User: The target is an acyl-CoA thioesterase from a Campylobacterota bacterium: MRYLSIRNRVYPKNLNPNGYAFGGFIMAEMDKAASIMVEEVMHGKAVTVFVDNLHFQHPVRNGDIISIYAEVTKIGKTSITLHISFETRCVISRDEYSVCDALFVFVAINDQNKPIPIRPLLRDNIPDYIQALVSK
The starting binder is a nanobody: QVQLVESGGGLVRTGGSLRLSCAASGSIDGASLFKWYRQAPGLQREWIATILDERYIKYASSVEGRFTGSRENEETVYLYLNNLEPEDTAVYYCEVTLLLPKESYWGQGTQVTVSS

Here is the predicted structure of the unmutated complex.
């Protein structure tokens, strides 16, 4: 089950010289969307340690509405794995397109940046499907 | 420090199957990736699979469809070798990479020999 983490409009400041949202903006928004979902699941600090499958499948244009979804797929000993989906709605055609799907791994850390167990940090009100992942 | 031990290698006829295991002798507390490699005599070491978990497993094109990886827990992965051919003869190595801090450890390898 995926959740909407970020919805926003693309503005001129987000564009590369060719008039499309630059890849760094897309990647940053995906990381932010992932981190927001991690905050909804656990207390404390976590850091991004691994990102893969970044394939940009569709351009993002000025004025598009972007929607970034997060799905927790695994709860490890010290880590949380997410699937992040970046979608755009074209301002002209209003058609919706998948832009990028990527895997993100976050690790829970203490103040010395050392990995710590994630299960004691989980919030009491996490969604049922995430509670089922914890049991596995 | 993590020590890895591969096992399950051996002699098998063409068309046969083997299950390789890779197990850490100590606890792996951080997030990690396991990778499988192989090295035939006189050749460079070849990457064949990367295993994070059940939803993220990648294979080299040379083995895709014939080899299947799995991860049982934080310390143990398997590699199922099916429909083996003589060119699959190699020493198979397991590597674990901890993601924070980033550190890698290798096993000593396990020999797979496929006879015609």
């Amino acid at each position: 089950m995926r959740y909407l983490s970020i919805r926003n409009r693309v503005y001129p400041k987000n564009l590369n010289p060719n008039g499309y949202a630059f890849g760094g903006f897309i990647m940053a928004e995906m990381d932010k969307a992932a981190s927001i979902m991690v905050e909804e699941v656990m207390h404390g600090k976590a850091v991004t340690v691994f990102v893969d499958n970044l394939h940009f499948q569709h351009p993002v244009r000025n004025g598009d509405i972007i929607s970034i979804y997060a799905e927790v797929t695994k709860i490890g000993k010290t880590s949380i794995t997410l699937h992040i989906s970046f979608e755009t709605r074209c301002v002209i055609s209003r058609d919706e397109y998948s832009v990028c799907d990527a895997l993100f791994v976050f690790v829970a850390i203490n103040d010395q940046n050392k990995p710590i167990p994630i299960r004691p940090l989980l919030r009491d009100n996490i969604p049922d499907y995430i509670q089922a992942l914890v049991s596995k | 420090q993590v020590q890895l031990v591969e096992s399950g290698g051996g002699l098998v006829r063409t068309g046969g199957s083997l299950r390789l295991s890779c197990a850490a002798s100590g606890s792996i507390d951080g997030a990690s990736l396991f990778k499988w490699y192989r090295q035939a005599p006189g050749l460079q070491r070849e990457w064949i699979a990367t295993i994070l978990d059940e939803r993220y497993i990648k294979y080299a094109s040379s083995v895709e469809g014939r080899f299947t990886g799995s991860r049982e827990n934080e310390e143990t992965v398997y590699l199922y070798l099916n429909n083996l051919e003589p060119e699959d003869t190699a020493v198979y190595y397991c590597e674990v990479t901890l993601l924070l801090p980033k550190e890698s450890y290798w096993g000593q390898g396990t020999q797979v020999t496929v006879s015609s």
Where do they meet?

Advisor: Mostly on the target's strands. The nanobody's CDR3 leucines, L99 and L100, cover a nonpolar patch of target V49, F50, V107 and P115. In CDR2, R55 and K58 form salt bridges with target E71 and D52, while the CDR1 backbone hydrogen-bonds to target loop residues K77 and T78. Numbering is sequential along each chain, with no antibody scheme. All structures and binding outcomes here are computed predictions, not measurements.

User: What does the first trial, binder mutation Y56K, do?

Advisor: Predicted affinity falls. In CDR2, Y56 lies against target F50, D52 and L103 and hydrogen-bonds to D52. Lysine bonds to the D52 backbone and keeps L103 but leaves F50. A flexible, charged chain may suit this surface less than a ring.

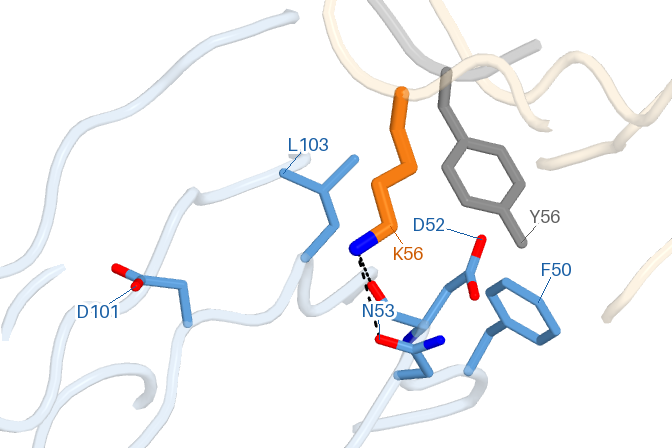
Binder Y56K, with the old side chain gray, the new one orange, and target residues including F50, D52 and L103 blue. Here and below, any dashes link polar atoms that lie close in one sampled model; the description keeps to bonds found in a majority of the models.

User: And Y56K together with D29S and R55N?

Advisor: The predicted loss is large. The variant cannot be placed reliably, so its contacts are unknown. Removing the bridge from binder R55 to target E71 may add to the cost of Y56K.

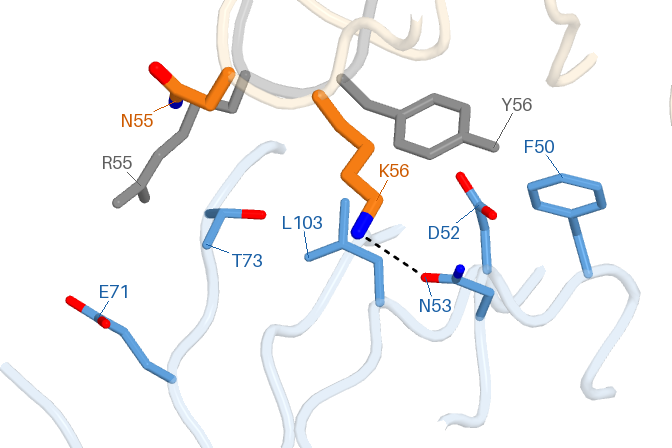
Y56K and R55N near target F50, D52, E71 and T73.

User: What about D29L in CDR1?

Advisor: It is predicted to be tolerated, with no clear change, so the starting design remains the current lead. The backbone hydrogen bond from binder D29 to target T78 gives way to a glancing contact, suggesting that bond is dispensable.

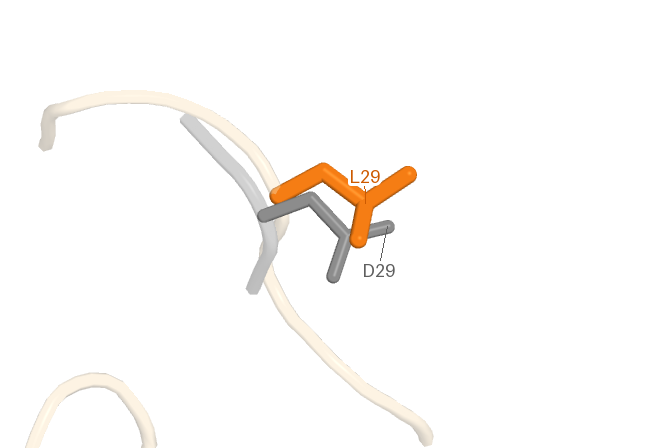
D29L, with no target residue near enough to draw.

User: How does D53V in CDR2 fare?

Advisor: It is predicted to destabilize the complex. Binder D53 rests against target K74, whose positive charge valine cannot complement. That explanation is tentative, since the variant has no dependable placement.

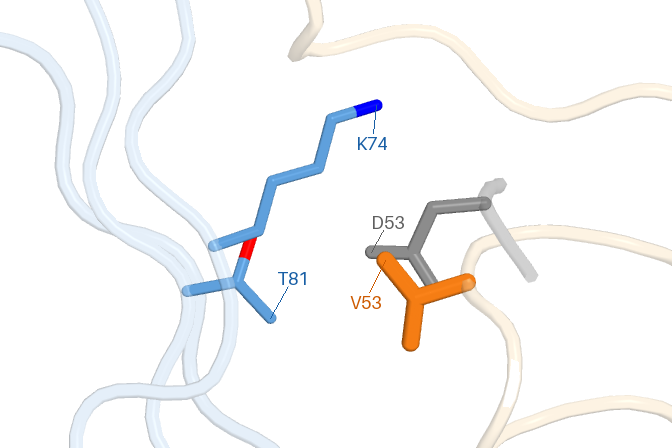
D53V beside target K74 and T81.

User: What happens with P101E in CDR3?

Advisor: Predicted affinity rises, and this becomes the current lead. The proline has no consistent target contact, and glutamate only grazes target P115. Binder L100 shifts from target V107 to I109, and binder R55 loses its salt bridge. Replacing a rigid proline may let the loop settle differently, but the contacts give no clear explanation.

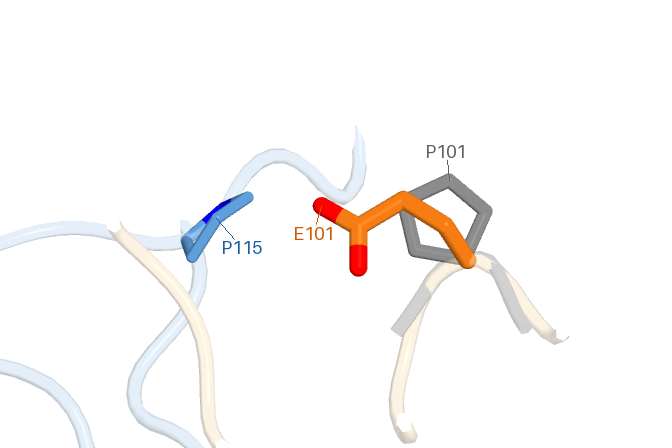
P101E beside target P115.

User: With P101E carried forward, what does D53G do?

Advisor: The modelled interface deteriorates sharply. Glycine gives up the contact with target K74, and binder R71 now sits near that lysine, positive against positive. As with valine, losing the acidic side chain may be the cost.

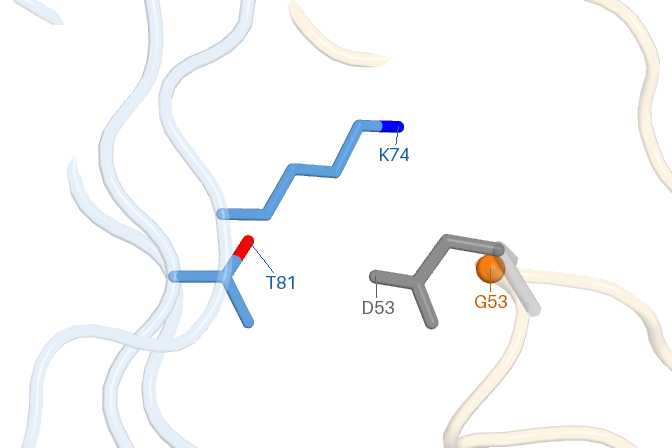
D53G with target K74 and T81.

User: What about D53Q, L99H and L100F together?

Advisor: Predicted affinity falls steeply, and no trustworthy bound arrangement emerges. The trial changes the acid beside target K74 and both leucines over target V49, so no single mutation can be blamed.

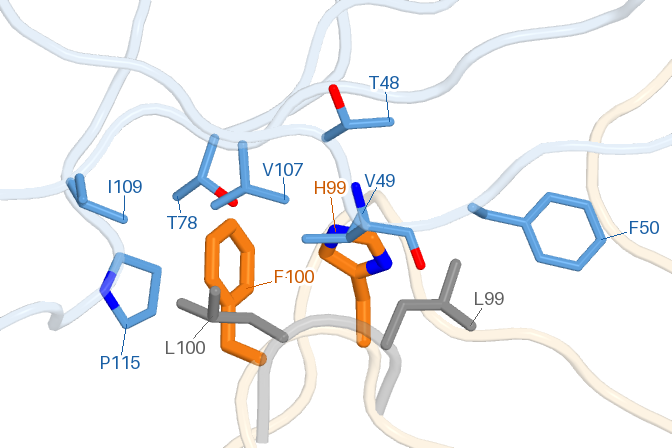
L99H and L100F laid onto the earlier design's pose, near target V49, F50, I109 and P115.

User: And L100R alone?

Advisor: It is predicted to be very damaging. Leucine contacts target V49, I109 and P115. Arginine trades I109 for V47 and hydrogen-bonds to the target's N113 backbone, but that probably cannot repay putting a charge on a nonpolar patch.

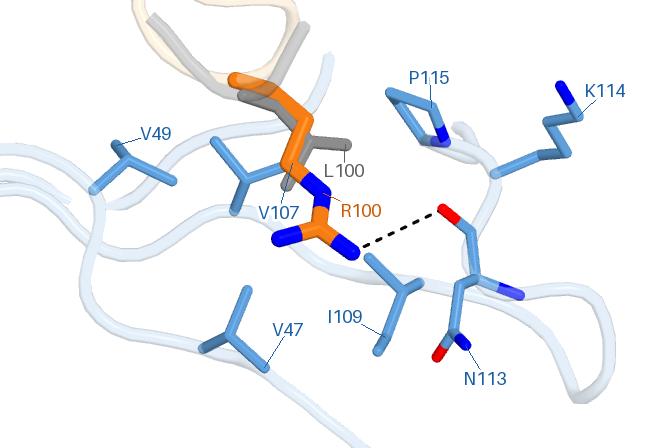
L100R among target V47, V49, I109, N113 and P115.

User: How do S27A, R55L and L99Y fare?

Advisor: They bring a large predicted loss. Beforehand, binder S27 brushes target K77, R55 meets target T73, and L99 covers target V49 and F50. The variant's placement is too uncertain to reveal which change matters.

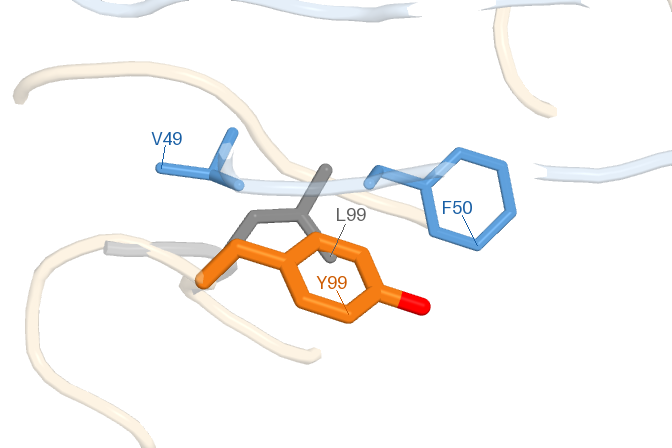
L99Y overlaid on the earlier design's pose, beside target V49 and F50.

User: What does L33F in CDR1 do?

Advisor: Predicted affinity falls. Both side chains lean on target F50, while binder K58 loses its hydrogen bond to target N53. That bond also disappears with the tolerated D29L, so the contacts leave this loss unexplained.

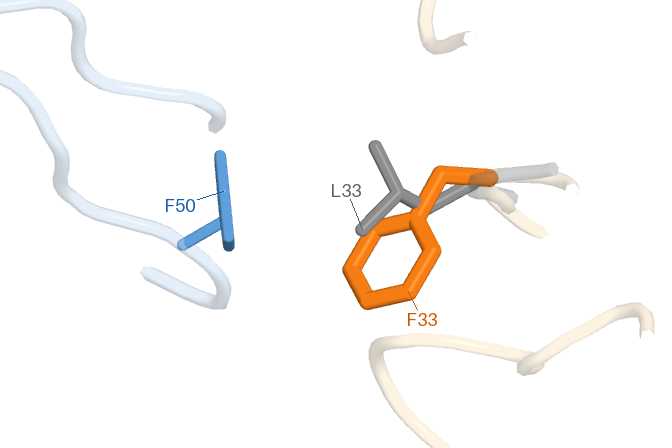
L33F against target F50.

User: What about R55G, Y56I and K58D, all in CDR2?

Advisor: They are predicted to destabilize the complex severely. Glycine abandons target T73, and isoleucine retains only target L103. Binder position 58 goes from a salt bridge with target D52 to an acid facing an acid. Repulsion and lost packing plausibly both contribute.

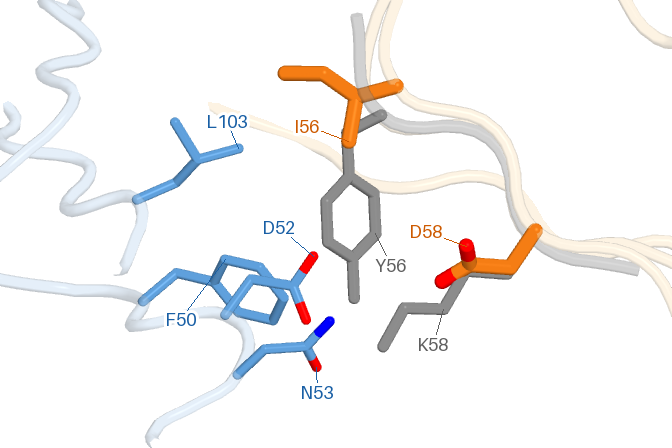
Y56I and K58D near target F50, D52, N53 and L103.

User: And Y56H on its own?

Advisor: Predicted affinity is about unchanged, and the mutation is not carried forward. Histidine keeps target L103 but loses F50 and D52, including the hydrogen bond. Set beside Y56K, this suggests that a flat, largely uncharged ring matters more than those contacts.

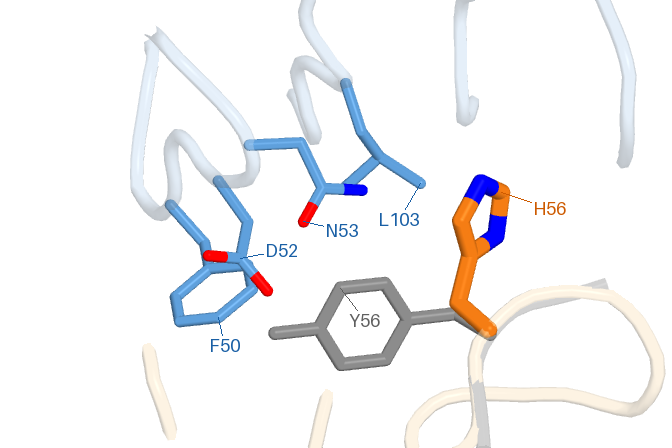
Y56H near target F50, D52 and L103.

User: What happens with G30S, L52Y and L100Y?

Advisor: The modelled interface improves, and all three join P101E in the current lead. In CDR2, L52 reaches only target L103, whereas Y52 also covers target T81 and V105 and hydrogen-bonds to T81. Binder Y100 keeps target V49, I109 and P115, adds V47 and V107, and bonds to the N113 backbone. In CDR1, S30 skims target T78 as glycine does, but no longer P115.

Tyrosine offers a broad ring for nonpolar surface and a hydroxyl for a polar neighbour, which may suit both sites. The bridge from binder R55 to target E71 also returns, and this trial cannot divide the credit.

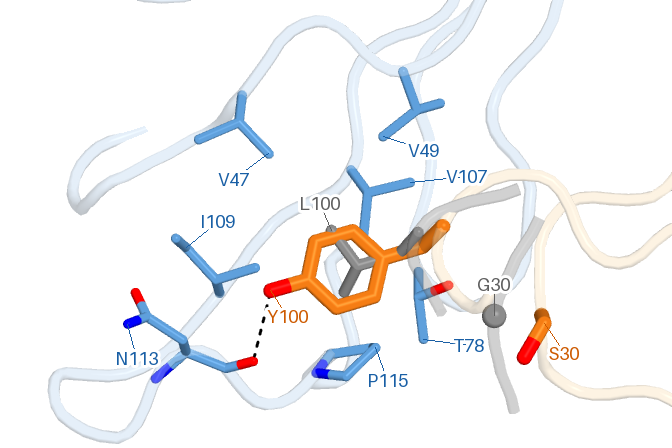
L100Y and G30S with target V47, V49, T78, V107, I109, N113 and P115.

User: From there, what do D29Y, Y56H and Y100D do?

Advisor: Together they are predicted to be damaging. Aspartate at binder position 100 keeps only target P115, and binder L99 loses target V49. Binder Y29 contacts target K77, T78 and P117 but forfeits the current lead's salt bridge to K77, while H56 again holds only target L103. Uncovering the nonpolar patch is a likely cause, though not an isolated one.

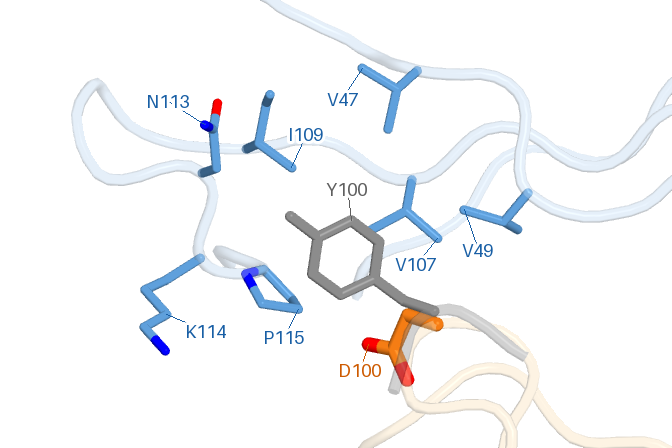
Y100D among target V47, V49, V107, I109 and P115.

User: What about Y52F?

Advisor: The result is a predicted loss. Phenylalanine still lies against target T81, L103 and V105 but cannot hydrogen-bond to T81. Only the hydroxyl is removed, which points to that bond being useful.

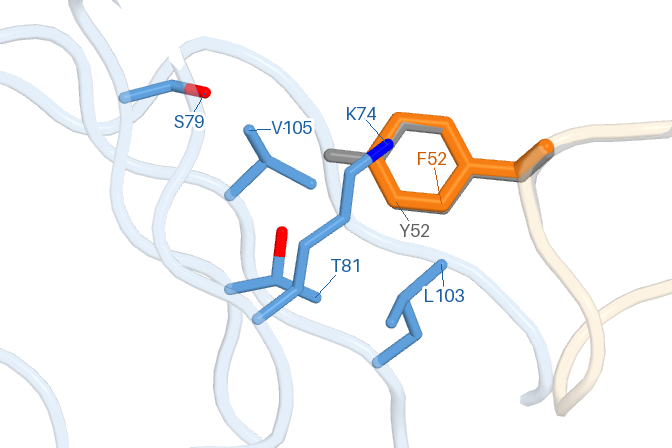
Y52F beside target T81, L103 and V105.

User: And D29N, D53E and K58G?

Advisor: Predicted affinity falls a long way, with no reliable structure to inspect. Binder D29 and K58 lose the charges that pair with target K77 and D52. Position 53, previously in light contact with target K74 and T81, stays acidic but lengthens. Any of these could contribute.

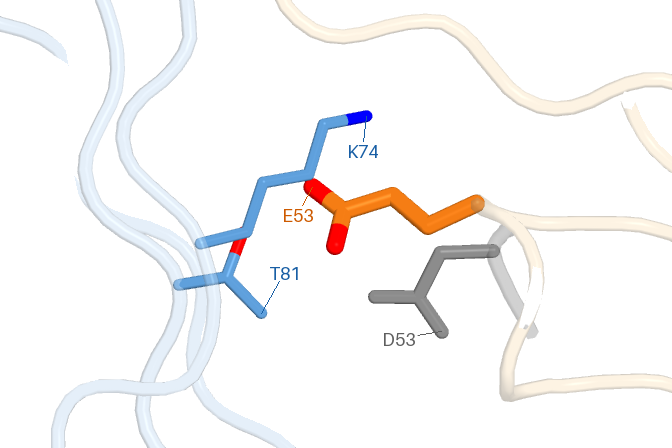
D53E superimposed on the earlier design's pose, near target K74 and T81.

User: Which design is best overall?

Advisor: The one carrying G30S, L52Y, L100Y and P101E, with a large predicted gain over the start and a confidently modelled interface: QVQLVESGGGLVRTGGSLRLSCAASGSIDSASLFKWYRQAPGLQREWIATIYDERYIKYASSVEGRFTGSRENEETVYLYLNNLEPEDTAVYYCEVTLLYEKESYWGQGTQVTVSS

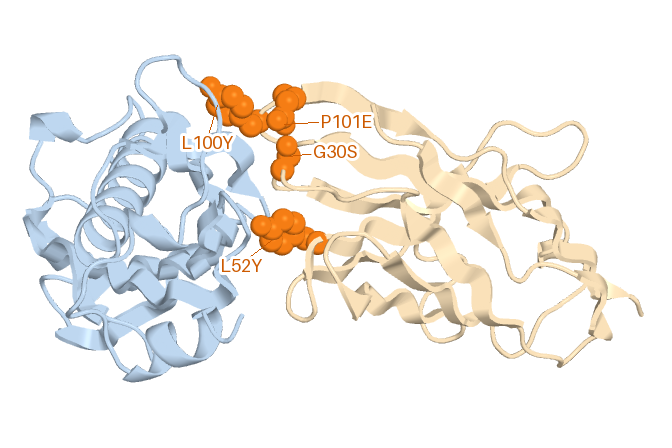
The final complex, with the target pale blue, the binder pale orange, and side chains that differ from the start as orange spheres.

User: So what does this target want from a binder?

Advisor: The predictions favor uncharged cover for its strands, edged with complementary charges. Binder position 100 suits tyrosine, spanning target V47, V49, V107, I109 and P115. Position 52 suits tyrosine too, with its hydroxyl reaching target T81. Leucines at binder 33 and 99 cover target F50, and a ring at 56, tyrosine or histidine, meets target L103. Glutamate is favored over proline at binder 101, perhaps for loop shape.

Around that core, the favored design keeps binder D53 near target K74, and pairs binder D29, R55 and K58 with target K77, E71 and D52, though the pairs need not all be essential. The predictions argue against a charge at binder 100, lysine at 56, valine or glycine at 53, phenylalanine at 33 or 52, and probably an acid facing target D52.